Mutational analysis of a minibinder for an ExbD/TolR family protein

The starting design was a 92-residue minibinder that lay against an ExbD/TolR family protein from Burkholderiales, possibly represented here by a single domain. Every statement about binding rested on a prediction, and the structures too were computed rather than measured.

Target sequence: PKANGAPTQTPKQPLRLGLDAEGTLYLGDERITAEELATRAAAAAKTDPTTEVQLRADVKVPYGRVAELIGQLQAAGLSRIGFITSTAAPSR

Starting design: GKIKTITPKETLINPTKKELEEALKKVFDYLKNENIKLLLPIFIDVIVKNGMKDQTFIFYGENETLELDIKRDGDKLKLNFILEYEEDDDDQ

Here is the predicted structure of the unmutated complex.
């Protein structure tokens, strides 16, 4: 997500979170631990509690892992959670 | 195609999990993107496990976006949906 050269204020960046089939968390391209995510999420919430988390989860991830992750984000103070589904589509 | 926006609203009184599912399913049935529809059971579980608190979920598909804003007001759970989708193009 790159900022355009628009004259408006730079929009805050969403937390681009990934969760692969192995359960590995990514923030953008960076592999992170759950503890690091909690720290980053709490910091983002203190700066702006309307910060969006954009989550992309592998289709093989169990429901419980996704639900737990969302609960952790909400406990950190983030209440806007987006799901990115376009590249995870099983077929068209 | 033309972009169309629908903004359904629903208020539930101390809903059961099944009542929540039925309310969400009405709007999810408008969706054509099967990947978003597959997320319905996950989000029902998340909403229930987190105590049906204030939260916003955004579902990003290729040609559809659904935003669900959930607000708790005492015994009432207020659901506000914003569904944007691309309509088939011949008729505008």
């Amino acid at each position: 997500p790159k900022a355009n050269g628009a004259p408006t204020q730079t929009p805050k960046q969403p937390l681009r979170l990934g969760l692969d089939a192995e359960g590995t968390l990514y923030l953008g391209d960076e592999r992170i631990t759950a503890e690091e995510l909690a720290t980053r999420a709490a910091a983002a919430a203190k700066t702006d509690p309307t910060t969006e988390v954009q989550l992309r989860a592998d289709v093989k991830v169990p429901y419980g892992r996704v639900a737990e992750l969302i609960g952790q984000l909400q406990a950190a103070g983030l209440s806007r959670i987006g799901f990115i589904t376009s590249t995870a589509a099983p077929s068209r | 195609g033309k972009i169309k926006t629908i903004t359904p609203k629903e208020t539930l009184i101390n809903p059961t999990k099944k009542e929540l599912e039925e309310a969400l399913k009405k709007v999810f049935d408008y969706l054509k993107n099967e990947n978003i529809k597959l997320l319905l059971p996950i989000f029902i579980d998340v909403i229930v496990k987190n105590g049906m608190k204030d939260q916003t979920f955004i579902f990003y598909g290729e040609n559809e976006t659904l935003e669900l804003d959930i607000k708790r007001d005492g015994d009432k759970l207020k659901l506000n949906f914003i569904l944007e989708y691309e309509e088939d193009d011949d008729d505008q």

The binder's third strand ran alongside a target strand, with Thr56, Ile58 and Tyr60 forming backbone hydrogen bonds to the target segment from Ser79 to Thr85. Its second helix set Leu39 and Phe43 against target Phe83, while Ile42 and Val46 met the target helix bearing Tyr63, Val66, Ala67 and Ile70. At the margins, binder Asn50 and Gln55 hydrogen-bonded to target Gln74.

1. The first candidate combined N33M and Y60S. Binder Asn33, in a loop, only grazed target Thr85, whereas Tyr60 hydrogen-bonded to target Glu52 and covered Gly82, Phe83 and Ile84. As a result of these mutations, predicted affinity fell. Met33 made no steady contact, and Ser60 kept only the backbone bonds, while binder Ile58 lost touch with Gly82. Serine was probably too small to replace the ring, although the two mutations were not separated.

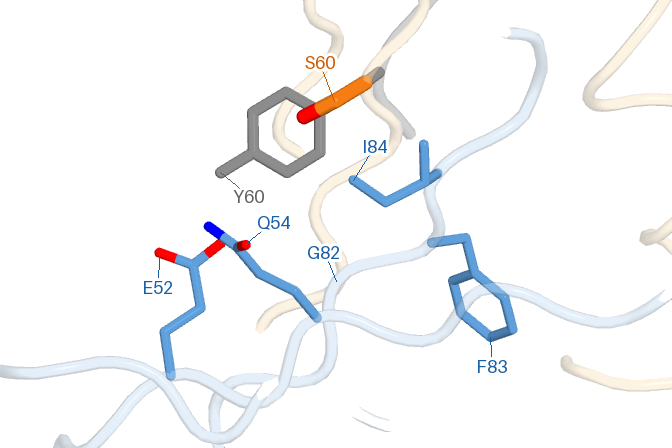
Y60S is shown near target Glu52, Gly82, Phe83 and Ile84, with the old side chain gray, the new one orange and the target's residues blue. Throughout, dashed lines are the polar contacts of just the one model drawn; the text follows the consensus of the predictions, so the two can differ.

2. T56L altered a binder strand residue that paired with target Ser79 and Ile81 and rested against Arg80. This variant was predicted to be a weaker binder than the best design so far. Leu56 preserved those contacts, but binder Glu67 lost its salt bridge to Arg80, and Ile58 its contact with Gly82. Threonine is compact and β-branched, and may have suited this strand position better than a longer side chain.

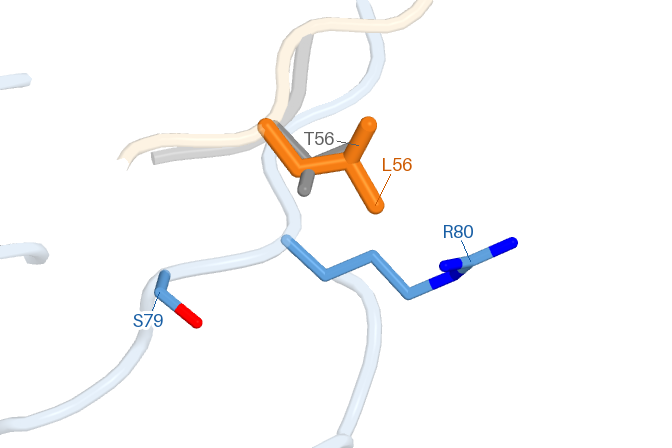
T56L is shown beside target Ser79 and Arg80.

3. I58K and Y60F changed two binder strand residues together. Ile58 lay against target Glu52 and Gly82, as did Tyr60, which also hydrogen-bonded to Glu52. The pair greatly weakened predicted binding, and no reliable model of the complex emerged. Replacing a nonpolar side chain over Gly82 with a charged one, or removing the tyrosine hydroxyl, could each have been responsible.

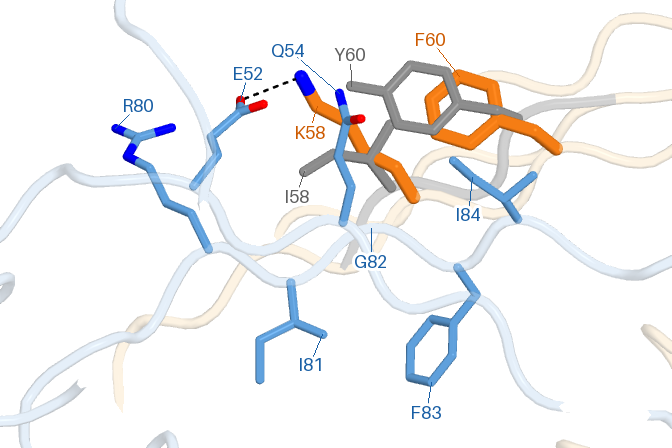
Y60F and I58K are shown with target Glu52, Gln54 and the strand from Arg80 to Ile84.

4. The next candidate carried Y60N and E62H, replacing the binder's tyrosine and a loop residue that touched target Ser86. In the prediction, these mutations appeared to impair binding severely. Asn60 retained the backbone bonds and touched Ile84, but no longer reached Glu52 or Gly82, and His62 found no steady partner. A new hydrogen bond from the backbone of binder Leu38 to target Tyr63 did not compensate. Loss of the ring was again a plausible cause, though His62 may have contributed.

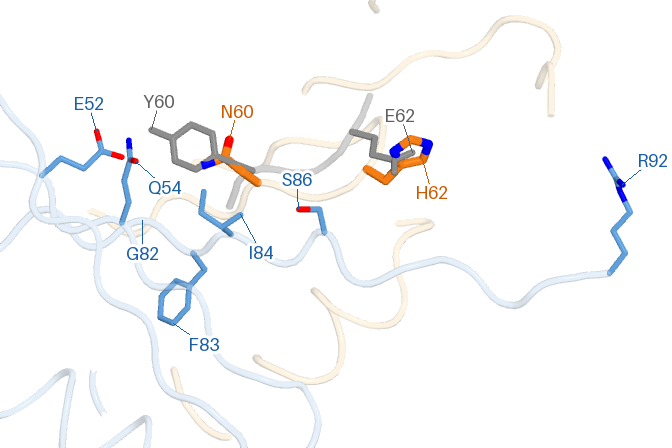
Y60N and E62H are shown near target Glu52, Gly82, Phe83, Ile84 and Ser86.

5. I58Y was paired with E62P, altering the binder's contacts with target Glu52 and Gly82 on the strand and with Ser86 in the loop. Computed binding placed the candidate far below the best design so far. Tyr58 stayed over Gly82 but exchanged Glu52 for packing and hydrogen bonding with target Arg80, which lost its contacts with binder Thr56 and Glu67. Pro62 only brushed Thr85 and Ser86. The bulky ring may have disturbed the surroundings of Arg80, but proline could also have strained the loop.

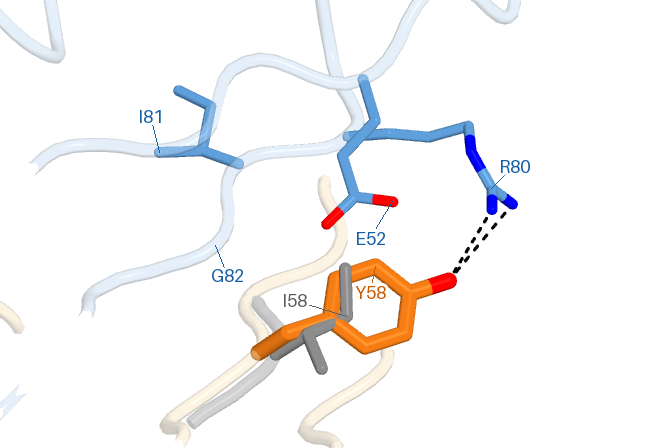
I58Y is shown with target Glu52, Arg80, Ile81 and Gly82.

6. F59P replaced a binder residue that sat within the pairing strand and leaned on target Phe83. When the variant was set against the best design so far, its predicted binding was far inferior, and no dependable bound arrangement was obtained. Proline lacks an amide hydrogen and restricts the backbone, so it probably distorted the strand on which the pairing depended.

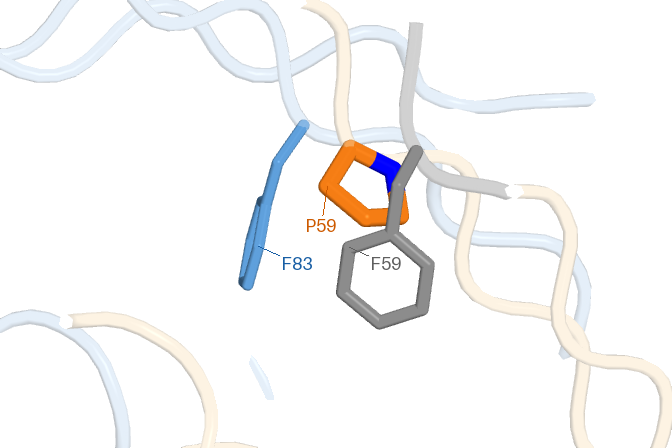
F59P is shown next to target Phe83.

7. F59H changed the same binder residue and its contact with target Phe83. Predicted affinity was neither appreciably gained nor lost. His59 instead touched and hydrogen-bonded to target Thr85, while binder Ile42 picked up contact with Phe83. The position thus seemed able to accept a polar ring that left the backbone intact.

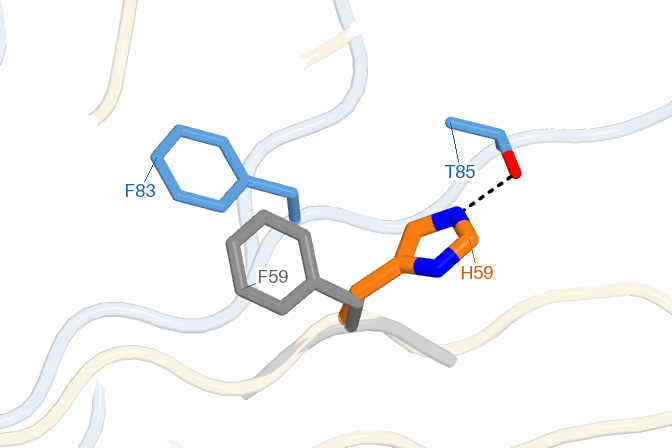
F59H is shown with target Phe83 and Thr85.

8. N35L replaced a residue of the binder's second helix that hydrogen-bonded to the backbone of target Thr85. The variant was predicted to be about as effective a binder as the best design so far. Leu35 lay against Thr85 without the hydrogen bond, suggesting that this bond contributed little or that nonpolar contact made up for it.

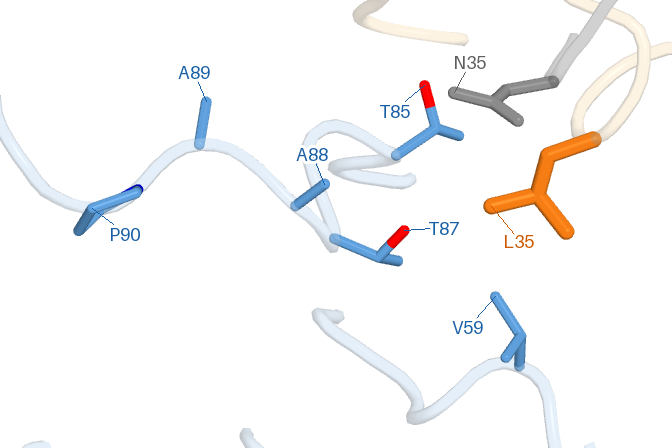
N35L is shown near target Val59, Thr85 and the stretch from Thr87 to Pro90.

9. I58Y was next combined with E67Y. Binder Ile58 covered target Glu52 and Gly82, and Glu67, on the fourth strand, formed the salt bridge with target Arg80. Together the mutations sharply weakened predicted binding and left the binder without a trustworthy placement. Both candidates containing Tyr58 had now fared badly, which cast suspicion on a large ring there, although neither tested it alone and this one also removed a charge pair.

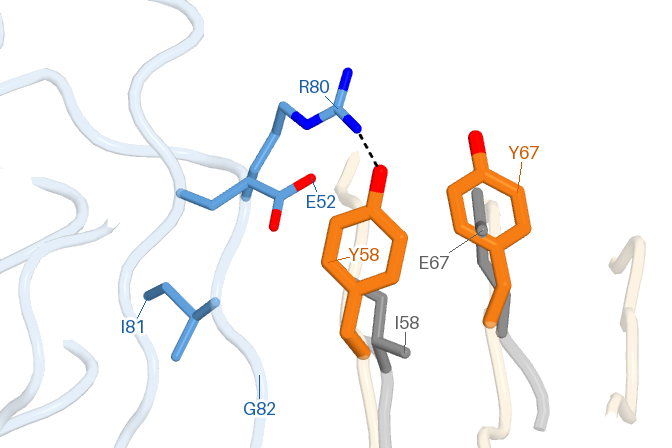
I58Y and E67Y are shown with target Glu52, Arg80, Ile81 and Gly82.

10. P41V and I58L were introduced together. Binder Pro41, in the second helix, made only glancing contact with target Tyr63, and Ile58 lay over Glu52 and Gly82. The pair appeared to have essentially no effect on predicted binding. Val41 made no steady contact, whereas Leu58 kept the isoleucine's contacts and added Arg80, and binder Phe43 reached target Ile70. A medium-sized aliphatic side chain seemed to fit over Gly82, which has no side chain of its own.

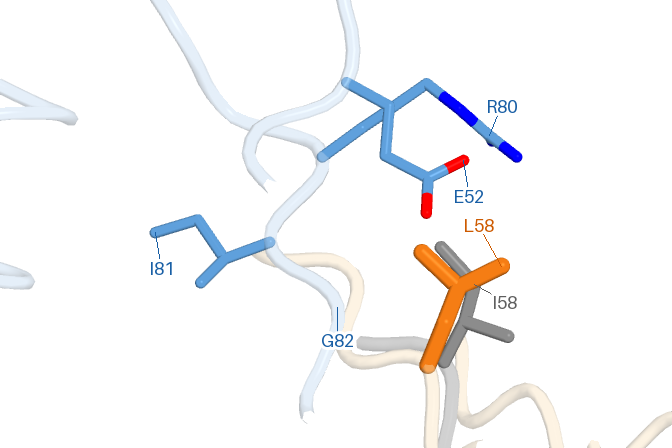
I58L is shown with target Glu52, Arg80, Ile81 and Gly82.

11. Y60W changed only the binder tyrosine that hydrogen-bonded to target Glu52 and spanned Gly82 to Ile84. The prediction put it below the best design so far. Trp60 kept the packing and extended it to target Gln54 and Pro90, but the hydrogen bond to Glu52 disappeared, as did the contact of binder Ile58 with Gly82. Wider coverage was therefore insufficient, and the site probably favored tyrosine's particular size and hydroxyl group.

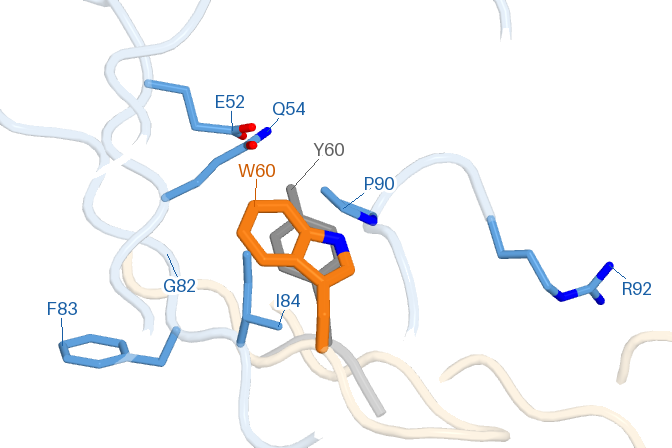
Y60W is shown among target Glu52, Gln54, Gly82, Phe83, Ile84 and Pro90.

12. T56Q returned to the binder threonine that paired with target Ser79 and Ile81 and touched Arg80. Compared with the best design so far, its modelled binding was inferior. Gln56 kept these contacts and even added a hydrogen bond to Arg80, so the contacts did not explain the decline. With both leucine and glutamine disfavored, a preference for a short, β-branched residue was a reasonable inference.

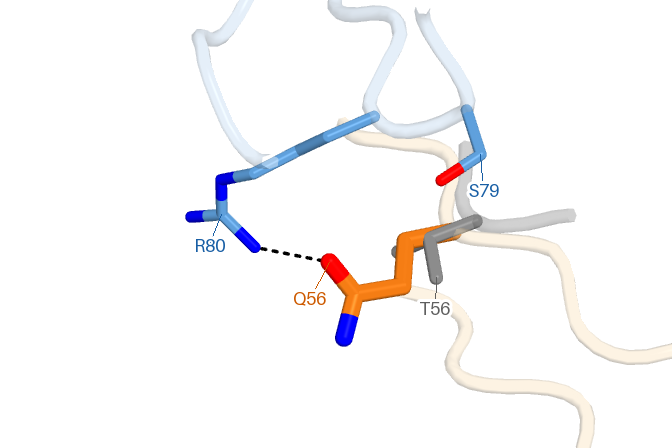
T56Q is shown beside target Ser79 and Arg80.

13. L39M altered a residue of the binder's second helix that rested on target Phe83. Following this mutation, predicted affinity stayed about the same. Met39 made the same contact, consistent with a hydrophobic site that accepted either of these similarly sized side chains.

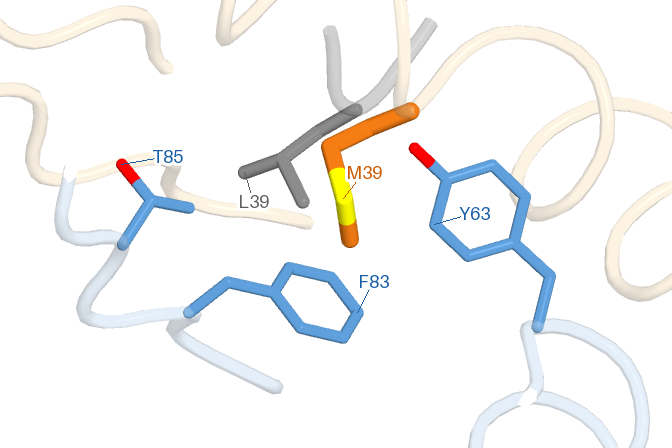
L39M is shown near target Tyr63, Phe83 and Thr85.

14. N35E replaced the binder asparagine that hydrogen-bonded to the backbone of target Thr85. The variant was predicted to be a stronger binder and became the best design so far. Glu35 lay against Thr85 and Ser86 and hydrogen-bonded to both the backbone and the side chain of Ser86. Binder Asn33 also gained a hydrogen bond to target Thr87, and Glu62 came to rest against that residue. The longer side chain and its carboxylate probably secured this target loop in a way that neither asparagine nor leucine could.

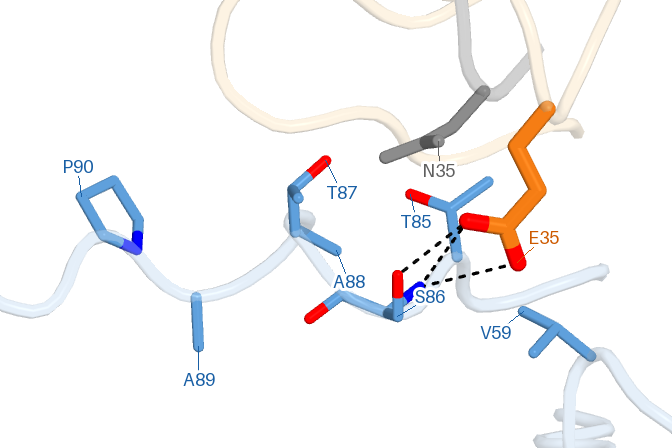
N35E is shown with target Val59 and the loop from Thr85 to Pro90.

15. L24F and F43A were made on the N35E background, in the binder's first and second helices respectively. Leu24 had no steady target contact, and Phe43, which had touched target Phe83 in the starting design, had none in this background either. The pair improved predicted binding and was carried forward. Neither new residue touched the target steadily, so direct contacts offered no explanation. Adding one ring while removing another may have repacked the binder internally, but the gain could not be assigned to either mutation.

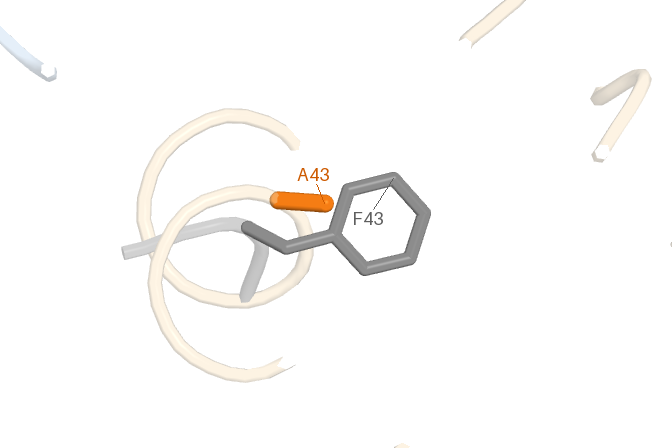
F43A is shown with no target residue near enough to be drawn.

16. K17E reversed a charge on the binder's first helix, at a position without steady target contact. It appeared to leave predicted binding about level with the best design so far, and was not kept. Glu17 likewise stayed clear of the target, which probably explained the neutral result, although binder Ile42 lost its contact with target Ala67.

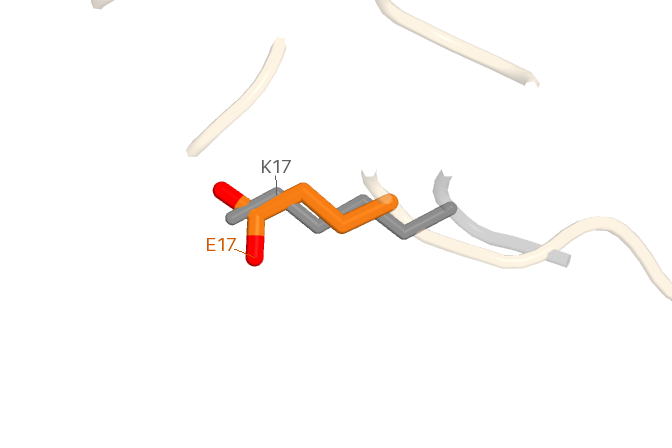
K17E is shown with no target residue within drawing range.

The best design overall carried L24F, N35E and F43A. Its interface was modelled with confidence, and its predicted binding was far better than that of the starting design.

Final design: GKIKTITPKETLINPTKKELEEAFKKVFDYLKNEEIKLLLPIAIDVIVKNGMKDQTFIFYGENETLELDIKRDGDKLKLNFILEYEEDDDDQ

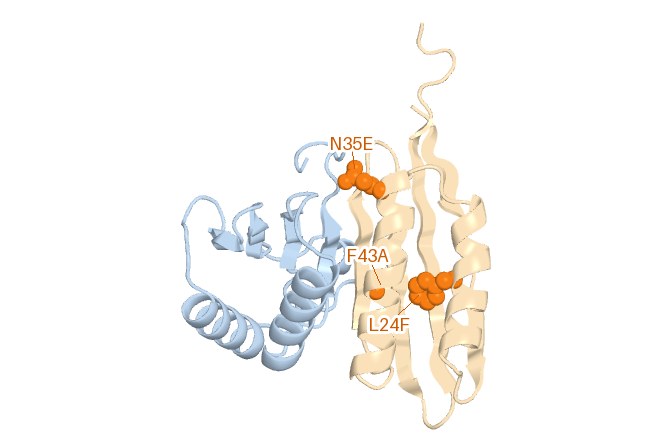
The whole final complex is shown with the target pale blue, the binder pale orange and the side chains that differ from the start as orange spheres.

Taken together, the predictions favored a binder with an unbroken strand paired to target Ser79 through Thr85. Along it, they preferred a short threonine at position 56 beside Arg80, isoleucine or leucine at 58 over Gly82, and tyrosine at 60 to reach Glu52 and Ile84. Position 59 accepted phenylalanine or histidine. On the helix, they favored glutamate at 35 to hydrogen-bond with target Ser86, and leucine or methionine at 39 against Phe83, while position 43 did not need a ring when 24 was phenylalanine. Binder Ile42 and Val46 remained against the target helix, and Asn50 and Gln55 beside Gln74, though none was varied. The predictions argued against proline within the strand, longer side chains at 56 and every tested replacement of Tyr60, and, less certainly because other mutations accompanied them, against lysine or tyrosine at 58.